# Minibinder design against a bS18 alanine N-acetyltransferase

The target is [ribosomal protein bS18]-alanine N-acetyltransferase from Armatimonadota.

Target sequence: MAGYQVEPMLESHMAAVMELERICNPAPWSESSFQAELSNHQATYLVATHNTTLVGFAGYWSIIDEAHVTNIAVHPNHRRNGVGRLLMERILEAAKTTDHTCSTLEVRAGNVAAITLYEKLGFVRCGLRKGYYPKDKEDAVVMWLYGLT

Starting binder: GKDEFFEDLFDAMEYVLEEEKDEFKDDKEREEFRKLLRKRIKELRKETDDNVTATDVDKAFKDFVKKYNKPVFKFMATETIKQLMKVRLAKQ

Modelled complex:
Amino acid sequence: MAGYQVEPMLESHMAAVMELERICNPAPWSESSFQAELSNHQATYLVATHNTTLVGFAGYWSIIDEAHVTNIAVHPNHRRNGVGRLLMERILEAAKTTDHTCSTLEVRAGNVAAITLYEKLGFVRCGLRKGYYPKDKEDAVVMWLYGLT
Amino acid sequence: GKDEFFEDLFDAMEYVLEEEKDEFKDDKEREEFRKLLRKRIKELRKETDDNVTATDVDKAFKDFVKKYNKPVFKFMATETIKQLMKVRLAKQ
């Protein structure tokens, strides 16, 4: 991945994170929510940069031995360049090194590209949450990755 | 508050013990786990301040869930932790 770097999310990233969140999420989290996540011992957040410009982020909550992915966002101009895969690989690597045995996520049922990526990473479809997303009531597909250790 | 949280947690414990009784070998095993769960929840209550955190619950149950390996106990713990994390975000 030429020119792409992944590193921990820091407070110094917050302005760029909020801009990307506004672009990517129809129901964006607040800045104070992301700041609270940086001090949350149960949370891990990573950013992807391209030549120092923030182009993506992802995070998860540690819940017992499960890594619950909470966010993944990639700037539209950098989609299909492998940034989403890179972020997910690094999230899963971080979870594995801290003794998580599995991972789970929810994804919009219509997001075929993301579902395809997650299946290539080994996630399997396990369920559906009807009307899950608040603005448009889109269903969420629940996916699990087992055998992470 | 703290009292309401623990009342709800004891109710969740009783729910999983009764609704998932087929996950247990017999009533004796189920009663043994009731005692173990009750003891663990009481220990958590003694060791927490007025505001129970997701980290408190995770620490209290991580080894318990691993040791006894019952899906219903893991479900109870993970849903409790997830709810506490969601409430924390909603305060922001």

All structures and binding effects described here come from predicted complexes and their interface scores, not from measurements.

## Along the binder's helix 4

Trial 1 makes Leu89His in the binder's helix 4, where leucine packs against the target's Trp29, Ser33, Glu37 and Trp61. Predicted binding is reduced. Histidine keeps all four neighbours and adds hydrogen bonds to Ser33 and Glu37, but binder Lys86 loses the target's Trp61, and binder Gln92 its backbone hydrogen bond to the target's Ser32. The new bonds may not repay the cost of placing a polar ring where leucine sits.

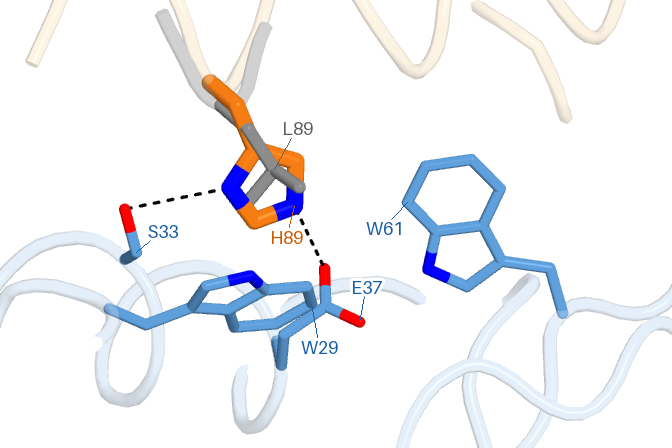
Leu89His beside the target's Trp29, Ser33, Glu37 and Trp61, with the old side chain gray, the new one orange and target residues blue. Here and below, any dashes link polar atoms that lie close in one sampled model; the text goes by what most predictions agree on, which may be fewer bonds.

Trial 2 introduces Lys82Pro in the same helix. The lysine rests on the target's Ile63, close to the like charge of Arg129. The predicted effect is strongly negative, and the variant cannot be placed reliably on the target. Proline has no backbone NH to continue a helix's hydrogen bonding, so it probably distorts the main binding helix.

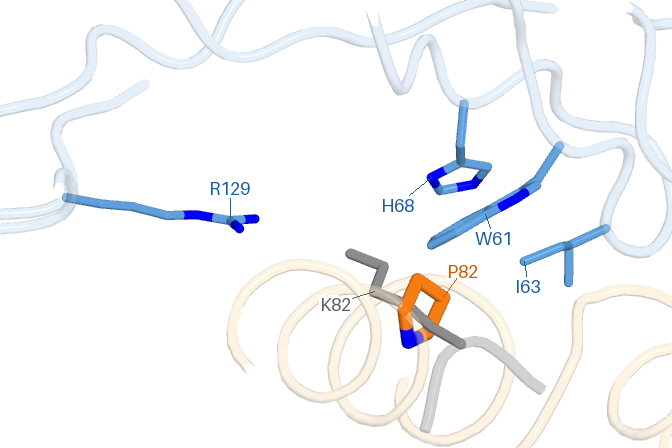
Lys82Pro with the target's Trp61, Ile63, His68 and Arg129.

Trial 3 combines Met13Leu in helix 1 with Arg88Ser in helix 4. Met13 has no consistent target contact, whereas Arg88 packs against the target's Ala36 and Asn40 and hydrogen-bonds to Ser39 and the Ala36 backbone. The pair is inferior by the score. Neither new residue holds a contact. Serine is probably too short to replace arginine, although this trial alone cannot separate the two mutations.

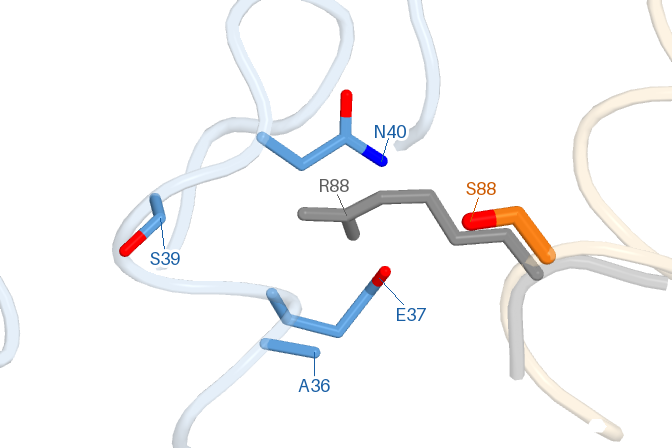
Arg88Ser near the target's Ala36, Glu37, Ser39 and Asn40.

Trial 4 makes Thr78Val, at a helix 4 position lying against the target's Ile63 and Ile64. Predicted affinity increases, and this variant becomes the current lead. Valine keeps both contacts, with a methyl in place of threonine's hydroxyl, which plausibly suits two isoleucines better. Elsewhere, binder Thr55 gains hydrogen bonds to the target's Gln42 and binder Lys82 forms a salt bridge with the target's Glu106, while binder Ala77 leaves the target's Ile64.

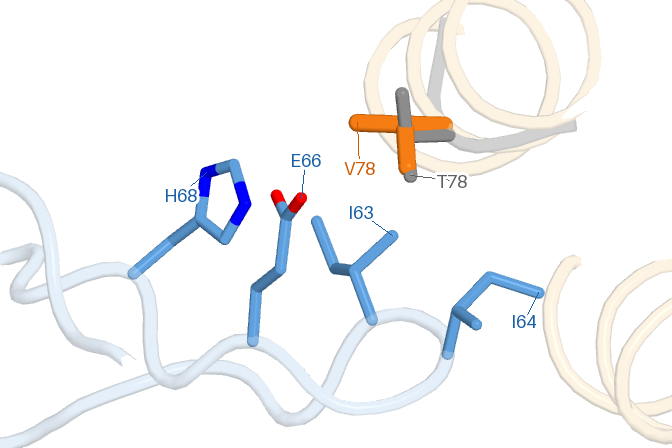
Thr78Val with the target's Ile63, Ile64, Glu66 and His68.

## The binder's helices 1 and 2

Trial 5 tests Met13Leu alone, at the helix 1 position that stays clear of the target. Predicted binding is essentially unchanged, and the mutation is not kept. Leucine also stays clear, which points to Arg88Ser as the likely cause of the loss in trial 3. Binder Lys82 picks up contacts with the target's Trp61 and His68 here, so these can appear without an overall benefit.

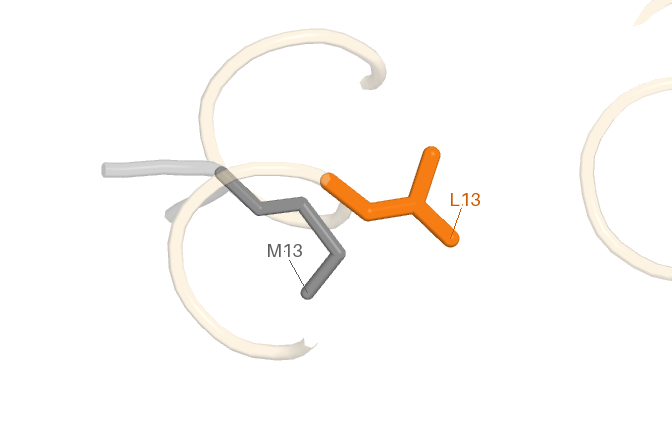
Met13Leu, with no target residue near enough to draw.

Trial 6 reverses a charge in helix 2 with Lys46Glu, where the lysine has no regular partner on the target. The variant is about level by the score, and the current lead stands. Glutamate finds no partner either, which probably explains why the sign of the charge matters so little.

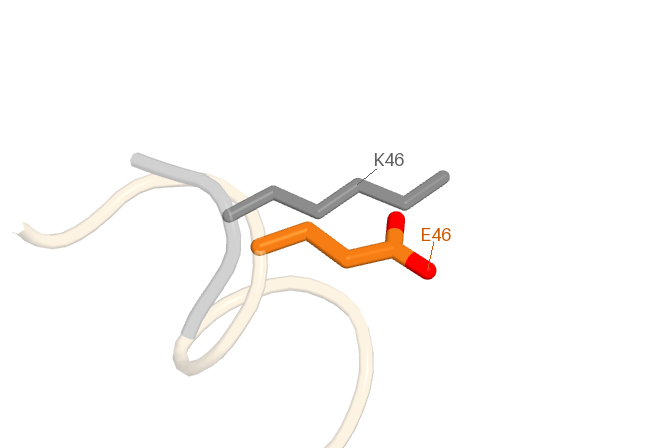
Lys46Glu, with no target residue within drawing range.

## Helix 3 and the binder's C-terminal end

Trial 7 pairs Ala54Phe in helix 3 with Arg88Tyr. Ala54 only grazes the target's Gln42, while Arg88 hydrogen-bonds to the Ala36 backbone and Ser39 and lies against Asn40. Predicted affinity decreases sharply. Tyr88 makes no lasting contact, and Phe54 sits against the target's Trp61 and Ile63, well away from alanine's neighbour, which suggests a shifted binding pose. Losing arginine's hydrogen bonds would fit trial 3, but either mutation could contribute.

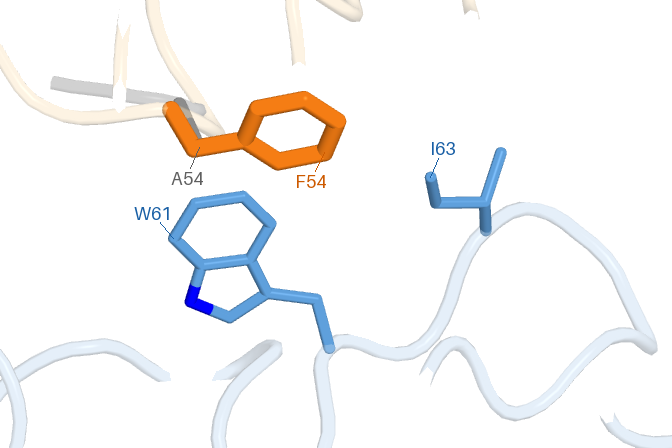
Ala54Phe with the target's Trp61 and Ile63, the old binder laid onto the new pose.

Trial 8 makes Leu89Arg. In the current lead, this leucine touches the target's Trp29, Ser33, Glu37 and Trp61, and its backbone hydrogen-bonds to Ser33. The predicted effect is negative. Arginine retains only Trp61 and forms no salt bridge with Glu37, and binder Lys82 loses its bridge to the target's Glu106. A long, charged side chain seems unable to fill the site as compact leucine does.

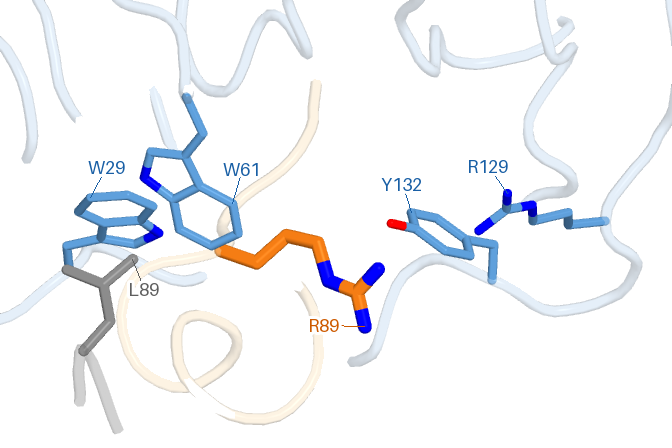
Leu89Arg with the target's Trp29, Trp61, Arg129 and Tyr132, the old binder laid onto the new pose.

Trial 9 combines Asp58Thr in helix 3 with Leu89Trp. Asp58 hydrogen-bonds to the target's Gln42 and the Ile64 backbone and packs against Ile64, while Leu89 has the contacts just described. Predicted binding is reduced. Thr58 keeps the packing but neither hydrogen bond. Trp89 loses the target's Trp61 and the backbone bond to Ser33, and binder Arg88 releases the target's Ala36 backbone. Lost polar contacts and added bulk are both plausible causes.

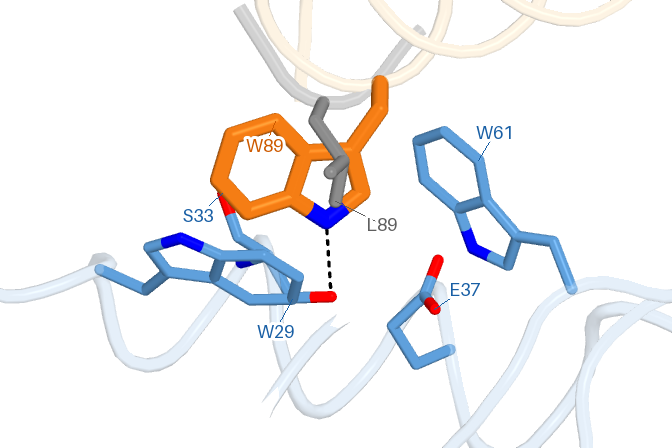
Leu89Trp among the target's Trp29, Ser33, Glu37 and Trp61.

Trial 10 joins Arg45Tyr in helix 2 to Ala54Phe. Arg45 has no stable target contact, and Ala54 just brushes the target's Gln42. Predicted binding is greatly improved, and both mutations enter the current lead. Tyr45 remains off the interface, while Phe54 now packs against the target's Asn40. Binder Val78 also reaches the target's Glu66, and binder Lys82 gains the target's Trp61 and His68, although a few other contacts lapse.

The phenyl ring may cover loop surface that alanine cannot reach, and tyrosine may act through the binder's own fold. Neither is tested alone, so the credit belongs to the pair. The contrast with trial 7 shows how differently Phe54 can sit when its companion mutation changes.

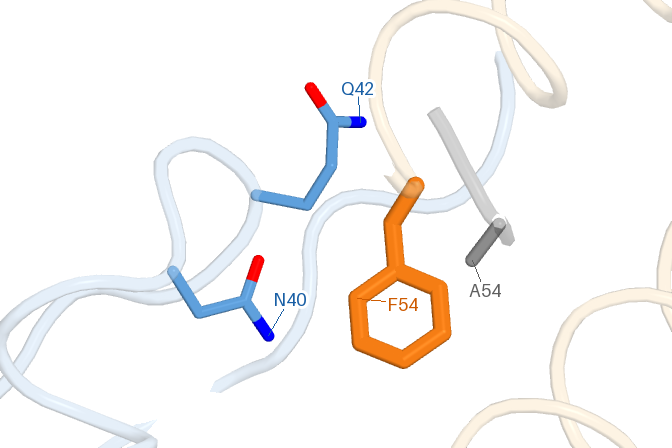
Ala54Phe beside the target's Asn40 and Gln42.

Trial 11 makes Gln92Met at the binder's C-terminus. Glutamine lies against the target's Ser32, Ser33 and Ala36, with a backbone hydrogen bond to Ser32. The variant is far inferior by the score. Methionine keeps that bond and the Ala36 contact but no longer packs against either serine. A polar amide probably suits this hydroxyl-bearing surface better, though the contact changes look modest for so large a drop.

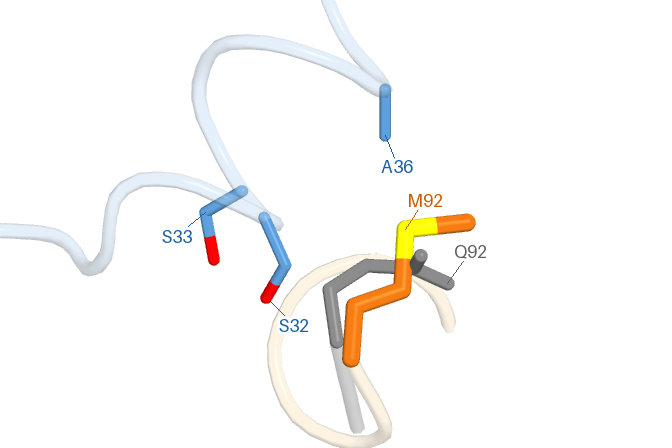
Gln92Met with the target's Ser32, Ser33 and Ala36.

## Around the target's Ile64

Trial 12 tests Asp58His. The aspartate packs against the target's Gln42 and hydrogen-bonds to it and to the Ile64 backbone. Predicted affinity decreases. Histidine preserves these interactions and adds packing against Ile64, while binder Ile81 loses its own contact with that residue. The ring may crowd the site, but the contacts offer no clear explanation.

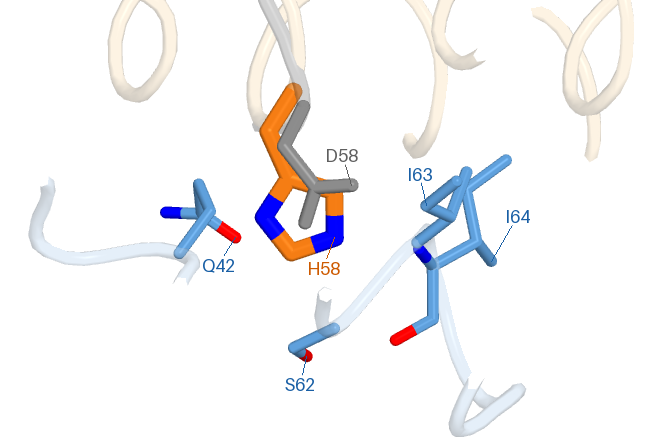
Asp58His with the target's Gln42, Ser62, Ile63 and Ile64.

Trial 13 introduces Val78Phe, where valine fits against the target's Ile63, Ile64 and Glu66. Predicted binding is severely reduced, and no dependable binding arrangement emerges. Together with trial 4, this suggests a tight space that favors a small nonpolar side chain and cannot take an aromatic ring.

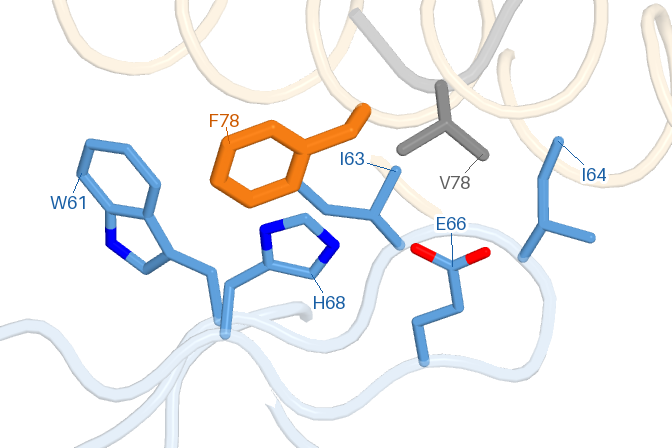
Val78Phe with the target's Trp61, Ile63, Ile64, Glu66 and His68, the variant laid onto the earlier design's pose.

Trial 14 makes Phe61Leu and Val65Ile in the binder's helix 3, where both original residues only skim the target's Ile64. The predicted effect is about neutral, and neither mutation is retained. Leu61 remains marginal, while Ile65 and binder Asp58 now pack against Ile64. These conservative swaps at the rim apparently add too little to matter.

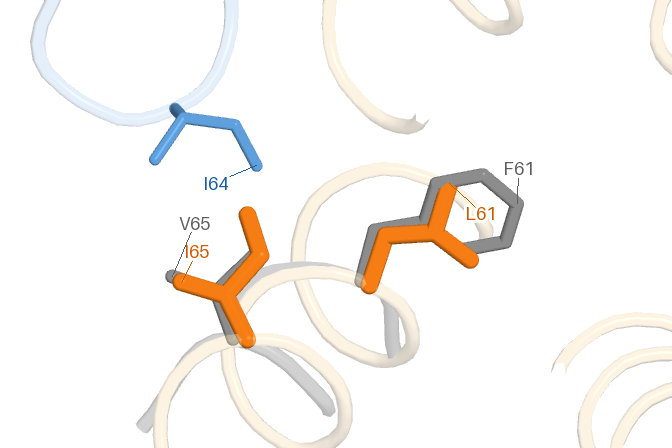
Phe61Leu and Val65Ile near the target's Ile64.

## Near the target's Trp61 and Gln42

Trial 15 makes Lys86Val in helix 4, where lysine leans on the target's Trp61. Predicted binding is practically unchanged, so the current lead keeps Lys86. Valine maintains the contact, suggesting that it depends on the side chain's carbon atoms more than on charge. Binder Lys82 also comes near the like charge of the target's Arg129.

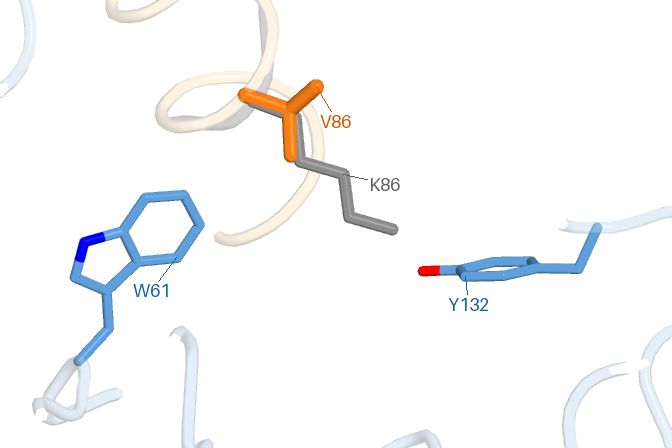
Lys86Val with the target's Trp61 and Tyr132.

Trial 16 makes Leu89Phe. At this stage, leucine contacts the target's Trp29, Ser33 and Glu37 and keeps its backbone bond to Ser33. The predicted effect is negative. Phenylalanine retains that bond and Glu37, but trades packing on Trp29 and Ser33 for Ala36, Asn40 and Trp61. Binder Gln92 loses its packing on the target's Ser33 and Ala36. The ring seems to displace the binder's tail, and leucine's shape appears to fit better than any replacement tried.

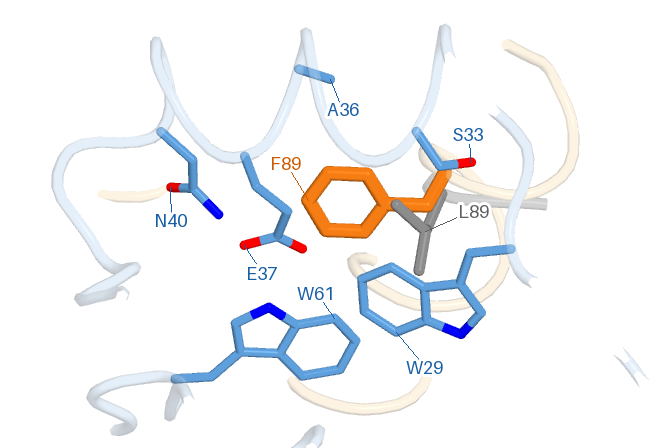
Leu89Phe with the target's Trp29, Ser33, Ala36, Glu37, Asn40 and Trp61.

Trial 17 combines Glu20Asp in helix 1 with Thr55His in helix 3. Glu20 has only a glancing contact with the target's Arg129, and Thr55 hydrogen-bonds to the target's Gln42. The pair is about equal to the current lead by the score and is not adopted. Asp20 has no sustained contact, while His55 preserves the hydrogen bond, probably the interaction that matters more.

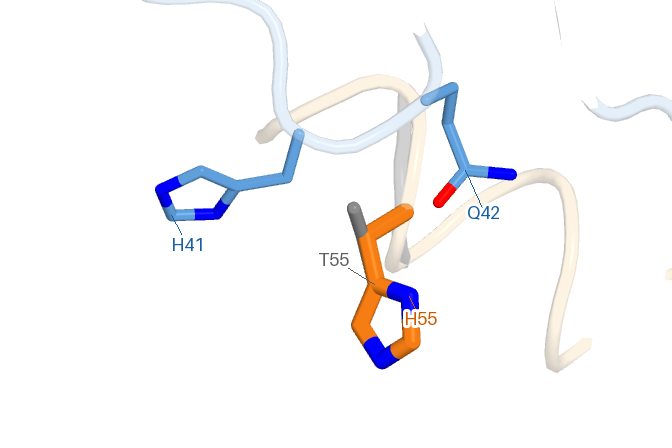
Thr55His beside the target's His41 and Gln42.

Trial 18 pairs Ile81Val with Lys86Gln in helix 4. Ile81 packs against the target's Ile63 and Ile64, and Lys86 against Trp61. Predicted affinity holds roughly steady, and the current lead is kept. Val81 touches only Ile63, while Gln86 still meets Trp61. Position 86 again appears tolerant, and losing Ile81's contact with Ile64 has no evident cost in this pair.

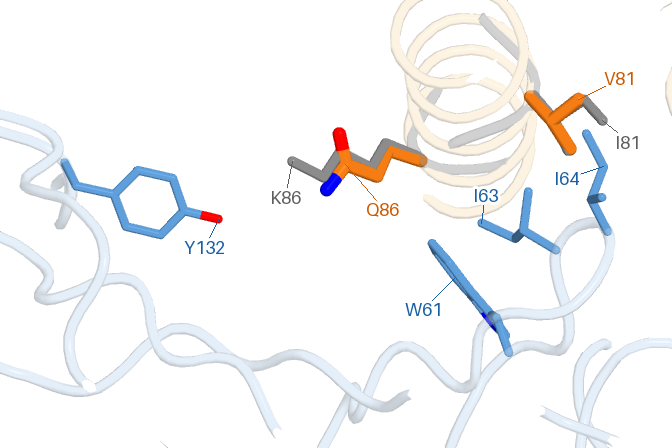
Ile81Val and Lys86Gln with the target's Trp61, Ile63, Ile64 and Tyr132.

## The resulting design

The best design overall comes from trial 10 and carries Arg45Tyr, Ala54Phe and Thr78Val. Its predicted binding is greatly improved over the start, and its interface is modelled with confidence.

Final binder: GKDEFFEDLFDAMEYVLEEEKDEFKDDKEREEFRKLLRKRIKELYKETDDNVTFTDVDKAFKDFVKKYNKPVFKFMAVETIKQLMKVRLAKQ

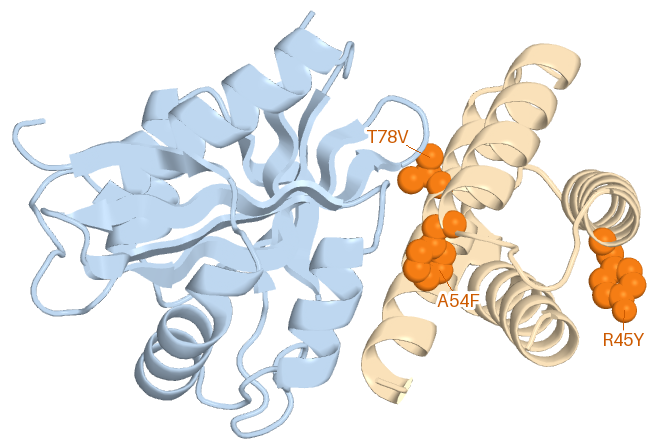
The final complex, with the target pale blue, the binder pale orange and the side chains that differ from the start as orange spheres.

## What this target wants

The predictions favor an unbroken helix laid across the target's Trp61, Ile63 and Ile64, with binder Val78, Ile81 and Met85 supplying nonpolar packing. Position 78 does best small and hydrophobic. Beside these residues, binder Lys82 hydrogen-bonds to the target's His68 and pairs with Glu106, and binder Lys74 pairs with the target's Asp65.

At the binder's C-terminal end, the predictions favor leucine at 89 against the target's Trp29, Ser33 and Glu37, and glutamine at 92 over the target's Ser32 and Ser33. Arg88 is worth keeping because both variants that replace it lose ground, although each carries a second mutation and Arg88 is not among the final design's steady contacts.

In helix 3, the favored pattern is aspartate at 58, bonding to the target's Gln42 and Ile64 backbone, with a hydrogen-bonding side chain at 55. Phe54 against the target's Asn40 is favored in combination with Tyr45. Binder positions 13, 46 and 86 tolerate the substitutions tried.

The predictions argue against proline at 82, an aromatic ring at 78, histidine at 58, methionine at 92, and rings or arginine at 89. Extra contacts are no guarantee of better predicted binding, especially when a new side chain costs its neighbours their own.